Designing a nanobody against a Clostridium TipAS domain protein

The target is the TipAS antibiotic-recognition domain-containing protein from Clostridium: MKGDEVFTLFDKLYIEAYKKEHGKEVEKIYKNNIYKEIYKNVSKYTKQDWQNLKERLNYIYEDMIVLMDRDPGSVSVQALVEELRKYYSDSFYKCDLIMFRALGRLYIEDKSFREKINHKKDGLAEFLSEAIEIYCDIHENRL

The starting nanobody, numbered sequentially along its chain: EVQLVESGGGVVQPGGSLRLSCVASRIDYDLDLMAWYRQTPGNQRDWLATISDGGSIRYADSVKGRFTVSRDNAKNTVYLQMNSLRPEDTALYYCRDAINDYWGQGTLVTVSS

A model of the two together, with the target as the first chain:
């Protein structure tokens, strides 16, 4: 993943998260703060850092592939989903539950993204989407 | 068509060791994302370990420190070295190519005194 790809991903996530309207001034300030955070992180990364980031994401996807035969809400799958959310939060921007749910939906709603993910393993995008929805439902403190 | 064949299972006492092998039937088949699982009667198969085509390895917490995975790409083989075996490790052990969904038929490991 390259730096400009991160900004493109974020633009798609923001649109997905807020596509139906709601609080435009607050959302604009929120968007600008995340852009600044992404820029701060991306501008520091060396070629080796980008390779390490690519490898970390690839290993999360590989581990998900070997667990795709389990319930997407299972403890083992949900632990990987947490690792995926932490991957984005540690690397690029604060990946809150709104943005993370948007990521899960983007896996299946964006044709290019879905095809890239499913190239690794047929059905992976759909499995990730379901697993992320469950994760977000659990962590929104609706209990 | 590819067939994965596990071998090396057997009966061993607690604290013992076994080395399982998983070999692909075709020399021109490149092993990809390979994983080991085990299954006890009436239960779903449990993931144990994963080895990437580049050699990176990840383990389930239940076996970390006791089991070691390795691969020999020249022999189209993945290994599972199992040390400090316990009765609860008794299971049918499978290897899998997780990308192509090939499974072996399994090799039985029994840990009993």
């Amino acid at each position: 993943m390259k730096g400009d790809e991160v900004f493109t991903l974020f633009d798609k996530l923001y649109i997905e998260a807020y596509k139906k309207e709601h609080g435009k001034e607050v959302e604009k300030i929120y968007k600008n703060n995340i852009y600044k955070e992404i820029y701060k992180n991306v501008s520091k990364y060396t070629k080796q850092d980008w390779q390490n980031l690519k490898e970390r994401l690839n290993y999360i996807y590989e581990d998900m592939i070997v667990l795709m035969d389990r319930d997407p809400g299972s403890v083992s799958v949900q632990a990987l989903v947490e690792e995926l959310r932490k991957y984005y939060s540690d690397s690029f921007y604060k990946c809150d539950l709104i943005m993370f749910r948007a990521l899960g939906r983007l896996y299946i709603e964006d044709k290019s993204f879905r095809e890239k993910i499913n190239h690794k393993k047929d059905g992976l995008a759909e499995f990730l989407s379901e697993a992320i929805e469950i994760y977000c439902d659990i962590h929104e403190n609706r209990l | 068509e590819v067939q994965l064949v596990e071998s090396g299972g057997g009966v061993v006492q607690p604290g013992g060791s076994l080395r399982l092998s998983c070999v692909a039937s075709r020399i021109d088949y490149d092993l990809d994302l390979m994983a080991w699982y085990r299954q006890t009667p009436g239960n779903q198969r449990d993931w144990l370990a994963t080895i990437s085509d580049g050699g990176s390895i990840r383990y389930a917490d239940s076996v970390k420190g006791r089991f070691t995975v390795s691969r020999d790409n020249a022999k189209n083989t993945v290994y599972l070295q199992m040390n400090s075996l316990r009765p609860e490790d008794t299971a049918l052990y499978y290897c899998r190519d997780a990308i192509n969904d090939y499974w072996g038929q399994g090799t039985l490991v029994t840990v009993s005194s």

Structures and the effects of every substitution are inferred from computed models, not measured.

1. Is the D32→E + S56→R variant a stronger or weaker binder than the starting nanobody? Prediction: Stronger. In CDR2, S56 only rests against target Y59. Arginine keeps that contact and adds salt bridges to target E62 and D63, although binder S52 lets go of E62, and binder R58 of both E62 and Y59. Position 32 in CDR1 makes no lasting contact before or after, so the positive charge facing an acidic patch is the likelier cause. Both substitutions are carried forward as the baseline.

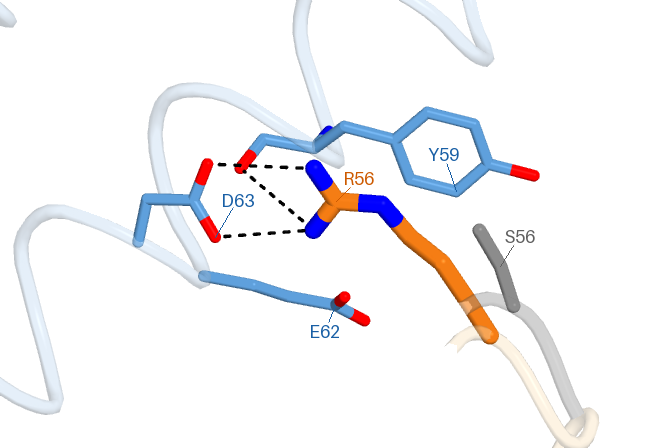
S56→R beside target Y59, E62 and D63, with the old side chain gray, the new one orange and target residues blue. These views use one predicted model apiece and draw its polar contacts as dashes; some don't hold up in repeat predictions, and the text doesn't count them.

2. Is T50→D expected to increase affinity for the target? Prediction: No; a large decrease is expected. T50 in CDR2 only grazes target V66, yet with aspartate there the binder cannot be placed reliably. A negative charge probably sits poorly beside a hydrophobic valine on an already acidic helix. The baseline stays.

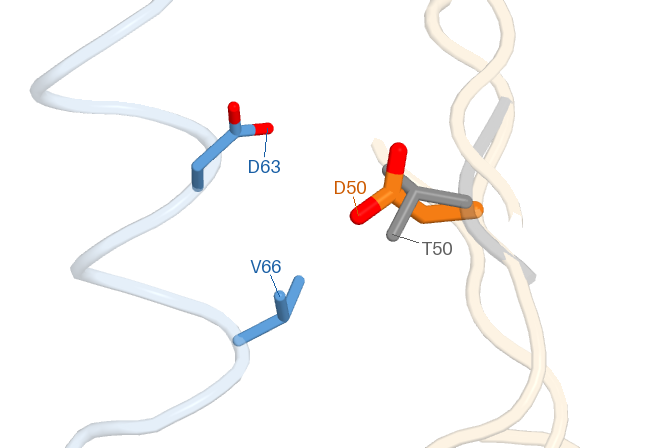
T50→D overlaid on the baseline pose, near target D63 and V66.

3. Does binding get worse or better with A98→W + I99→W? Prediction: Much worse, most likely. In the baseline, both CDR3 residues hydrogen-bond to target K121 through their backbones. The variant has no dependable binding pose. Two bulky tryptophans may keep the loop backbone from reaching the lysine, though their separate effects are unknown. Neither is kept.

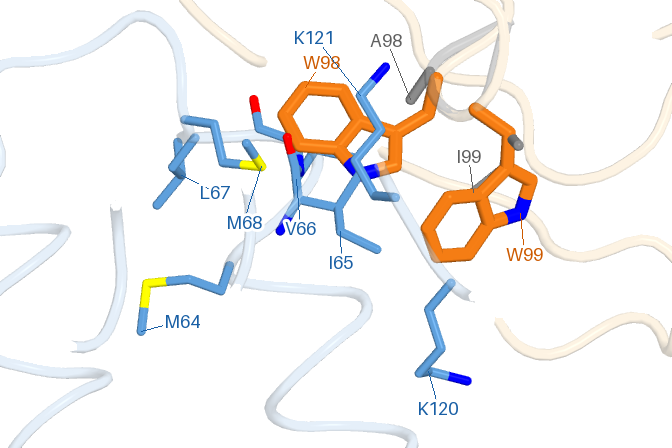
A98→W + I99→W overlaid on the baseline pose, with target residues including I65, V66, K120 and K121.

4. In which direction does L33→I + R56→L push binding? Prediction: Sharply downward. L33 in CDR1 nestles against target E62, I65 and V66, while binder R56 pairs with target E62 and D63. After the substitutions, no convincing complex emerges. Leucine cannot form those salt bridges, and isoleucine, which branches closer to the backbone, may fit position 33 poorly. Either could be responsible, and both are dropped.

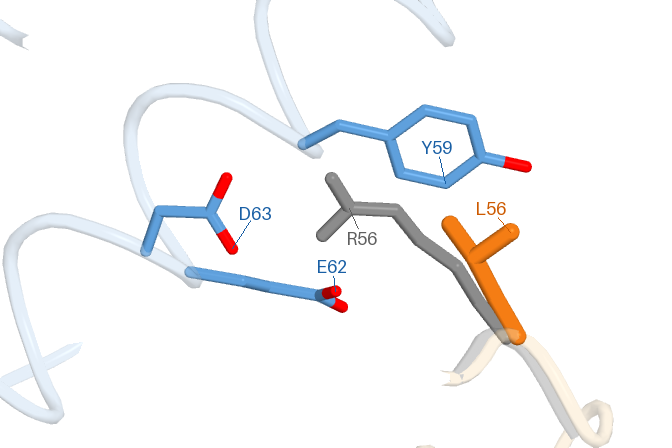
R56→L overlaid on the baseline pose, facing target Y59, E62 and D63.

5. Does the L33→T variant lose affinity for the target? Prediction: Yes, a great deal. Threonine trades leucine's packing against target E62, I65 and V66 for a hydrogen bond to E62. Binder R56 also loses its salt bridge to E62, and binder D53 comes close to that same negative charge. New links from binder R58 to target E83 and binder R96 to the target V66 backbone do not compensate. Hydrophobic packing appears to matter here, and L33 stays.

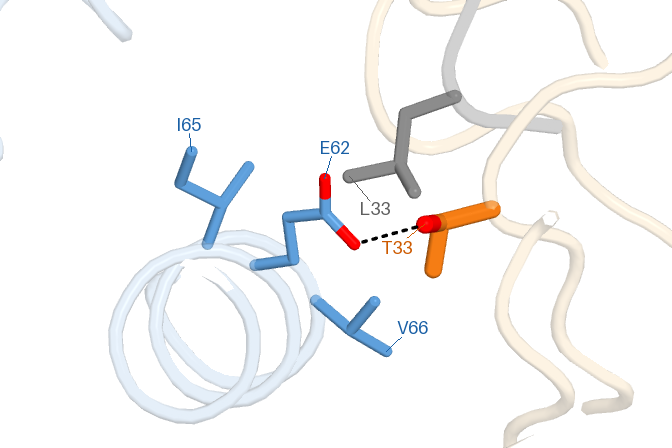
L33→T beside target E62, I65 and V66.

6. Does A98→Y + I99→R weaken binding? Prediction: Yes, severely. The baseline holds target K121 with the backbones of these CDR3 residues, whereas the variant's placement is uncertain. As with the tryptophans, larger side chains may crowd the loop, and arginine may also be repelled by target K120 and K121. The baseline is unchanged.

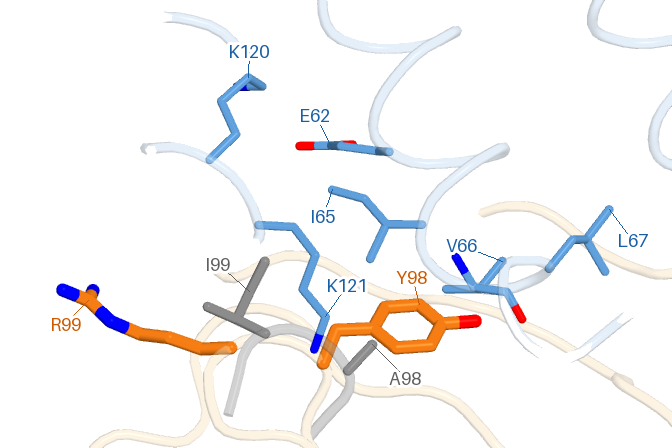
A98→Y + I99→R overlaid on the baseline pose, with target residues including I65, V66, K120 and K121.

7. Is the R58→K variant a stronger or weaker binder than the baseline? Prediction: Stronger. Binder R58 in CDR2 forms a salt bridge with target D63. Lysine preserves the bridge and also lies snugly against that aspartate. Its smaller charged tip plausibly allows a closer fit while supplying the same positive charge. K58 joins the baseline.

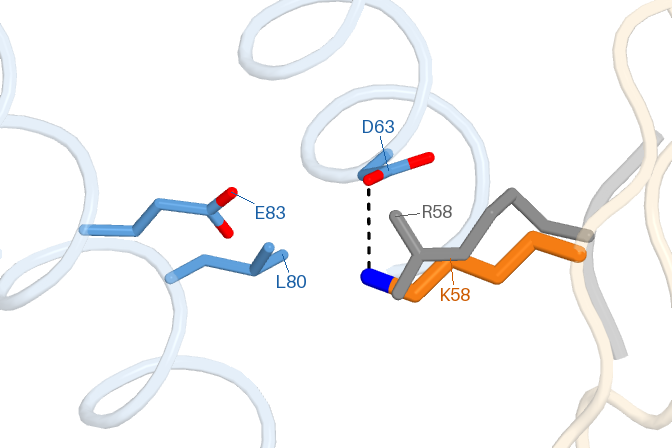
R58→K with target D63, L80 and E83.

8. Is K58→V + I99→L expected to increase affinity? Prediction: No; a steep decrease is expected. In the baseline, K58 pairs with target D63 and the I99 backbone bonds to target K121. The variant finds no reliable arrangement on the target. Short, uncharged valine cannot replace the salt bridge, which makes it the likelier culprit, but the leucine may contribute. Both are discarded.

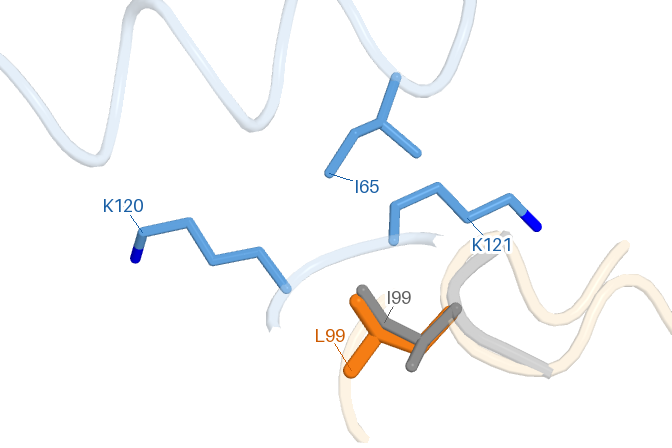
I99→L overlaid on the baseline pose, near target I65, K120 and K121.

9. Can you tell whether binding gets worse or better with I99→M + D101→E? Prediction: Worse, most likely. In CDR3, methionine leans on target I65 but lacks isoleucine's backbone hydrogen bond to target K121. Glutamate retains aspartate's salt bridge to K121. The missing hydrogen bond may explain the decline, with either longer side chain nudging the loop out of position. The baseline stands.

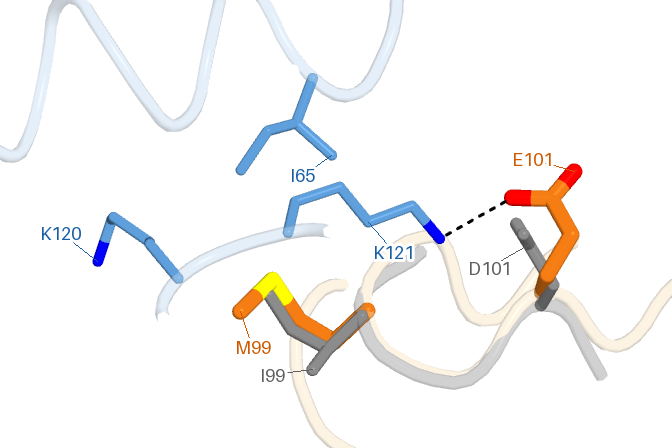
I99→M + D101→E with target I65, K120 and K121.

10. In which direction does G54→T + R56→F push binding? Prediction: Upward. G54 in CDR2 has no persistent contact, whereas threonine hydrogen-bonds to target N58 and E62 and, through its backbone, to target Y59. Phenylalanine gives up arginine's salt bridges and its bond to the Y59 backbone, laying its ring against target Y59, E62 and D63. Binder S52 regains its bond to target E62 and binder R96 reaches the target V66 backbone, while binder D53 comes unfavorably near E62. Framework residues Y37, Q44 and D46 lose their links to target V66, D69 and R70. A closer CDR2 fit seems to outweigh these costs, though neither substitution can be credited alone. Both enter the baseline.

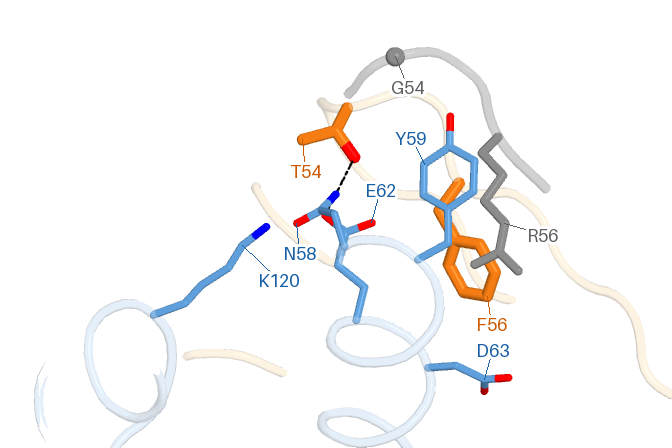
G54→T + R56→F with target N58, Y59, E62, D63 and K120.

11. Does the G55→I + F56→Y variant lose affinity? Prediction: Yes, much affinity is lost. In the baseline, G55 brushes target Y59 and F56 covers target Y59, E62 and D63. The variant yields no trustworthy pose. The CDR2 turn may need glycine's flexibility, or tyrosine's hydroxyl may be hard to accommodate; this design cannot distinguish the two. Neither is retained.

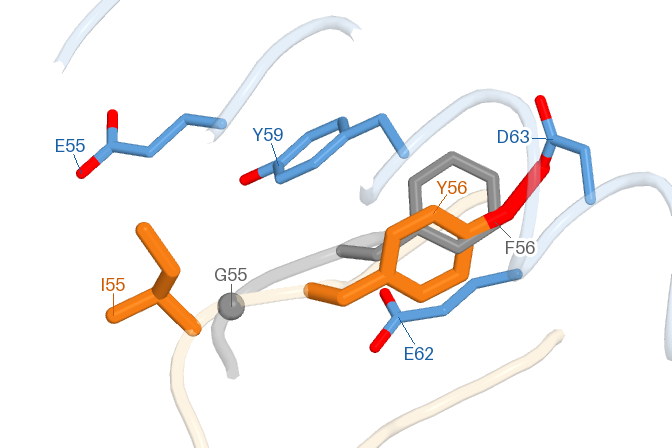
G55→I + F56→Y near target E55, Y59, E62 and D63.

12. Does S52→Q weaken binding? Prediction: Yes, greatly. S52 in CDR2 hydrogen-bonds to target E62, and with glutamine the binder's position becomes unclear. Glutamine can also donate hydrogen bonds, so the difficulty is probably its extra length in a tight space. Serine stays.

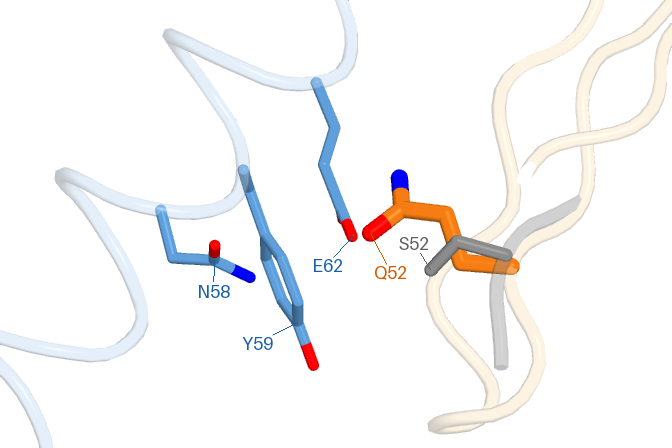
S52→Q overlaid on the baseline pose, beside target N58, Y59 and E62.

13. Is the L33→F + S52→H variant a stronger or weaker binder than the baseline? Prediction: Far weaker. Both original residues meet target E62, and L33 also touches target I65 and V66. With rings at both positions, no well-defined complex appears. Crowding against the helix is a reasonable guess, consistent with the glutamine at 52. The baseline is kept.

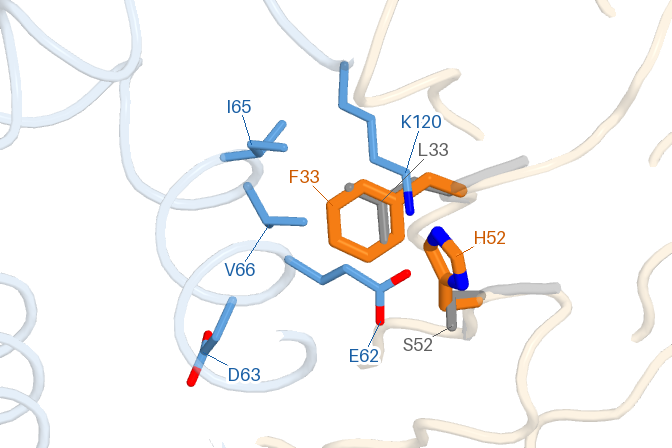
L33→F + S52→H overlaid on the baseline pose, with target E62, D63, I65, V66 and K120.

14. Is N100→P + D101→L expected to increase affinity? Prediction: No; a decrease is expected. In the baseline's CDR3, N100 skims target K121 and D101 forms a salt bridge with it. The variant sits differently, with P100 just reaching target E83 and L101 against target Y59. Removing the charge and stiffening the loop may together release CDR3 from the lysine. Neither substitution is carried forward.

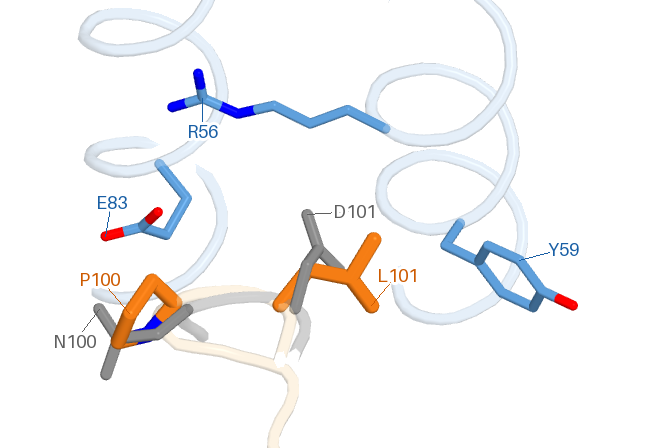
N100→P + D101→L, with the baseline binder overlaid on the new pose, near target R56, Y59 and E83.

15. Does binding get worse or better with F56→R + I99→L? Prediction: Worse, most likely. Arginine still touches target Y59 and restores the salt bridges to target E62 and D63, and framework contacts with target V66 and R70 return. However, binder S52 loses its hydrogen bond to E62, and binder T54 its bonds to target N58 and Y59. Leucine at 99 keeps isoleucine's contacts with target I65 and K121, but not K120. Phenylalanine may support the CDR2 hydrogen bonds better once T54 is present, though leucine could share the blame. The baseline holds.

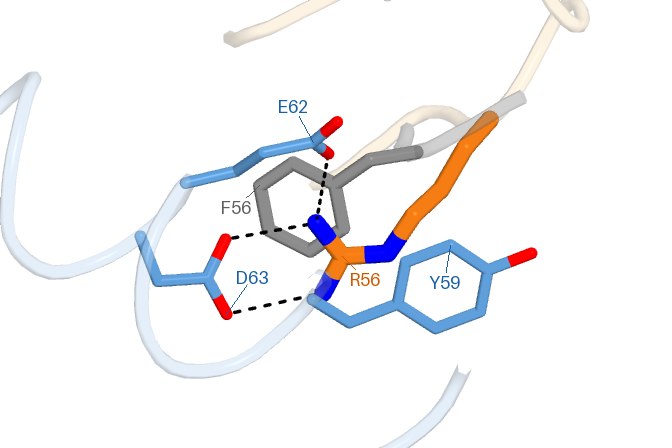
F56→R facing target Y59, E62 and D63.

16. In which direction does F56→D push binding? Prediction: Steeply downward. The ring that lies against target Y59, E62 and D63 is gone, and the binder has no clear seat on the target. Aspartate offers little packing surface and is probably repelled by both acidic residues. F56 stays.

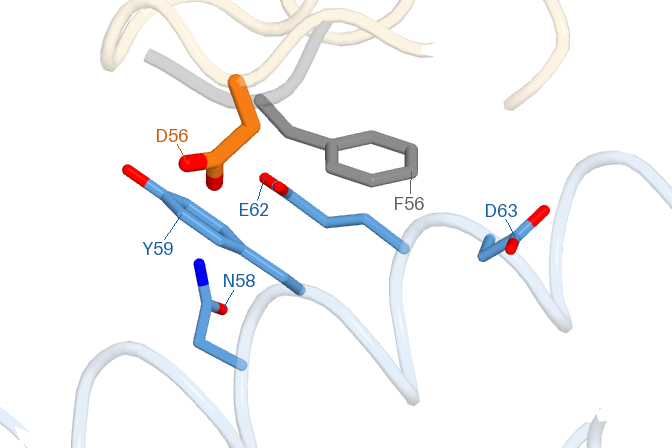
F56→D overlaid on the baseline pose, near target N58, Y59, E62 and D63.

The best overall is design 10, which carries D32→E + G54→T + S56→F + R58→K relative to the start and is predicted to bind far more strongly: EVQLVESGGGVVQPGGSLRLSCVASRIDYDLELMAWYRQTPGNQRDWLATISDTGFIKYADSVKGRFTVSRDNAKNTVYLQMNSLRPEDTALYYCRDAINDYWGQGTLVTVSS

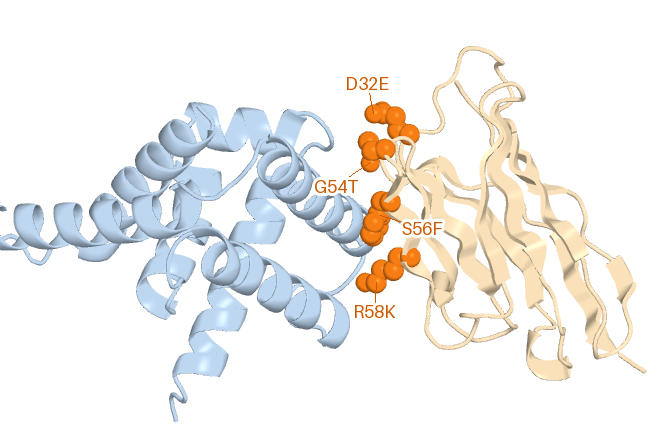
The whole final complex, with the target pale blue, the binder pale orange and side chains that differ from the start as orange spheres.

The predictions favor a binder that fits closely along the target helix from N58 to V66 while holding the loop at target K121, an interface modelled with confidence. On the binder, they favor leucine at 33 against target I65 and V66, and small hydrogen-bonding residues, S52 and T54, facing target E62. Position 56 does best with phenylalanine, in combination with T54, and position 58 with lysine to pair with target D63. In CDR3, R96 engages the target V66 backbone and D69, while the backbones of A98 and I99 and the charge of D101 secure target K121. The starting framework contacts appear dispensable.

The predictions argue against aspartate at binder positions 50 or 56, a small polar residue at 33 and a longer one at 52. From paired substitutions only, they also caution against bulk at 98 and 99, replacing G55, and removing the charge at 58 or 101.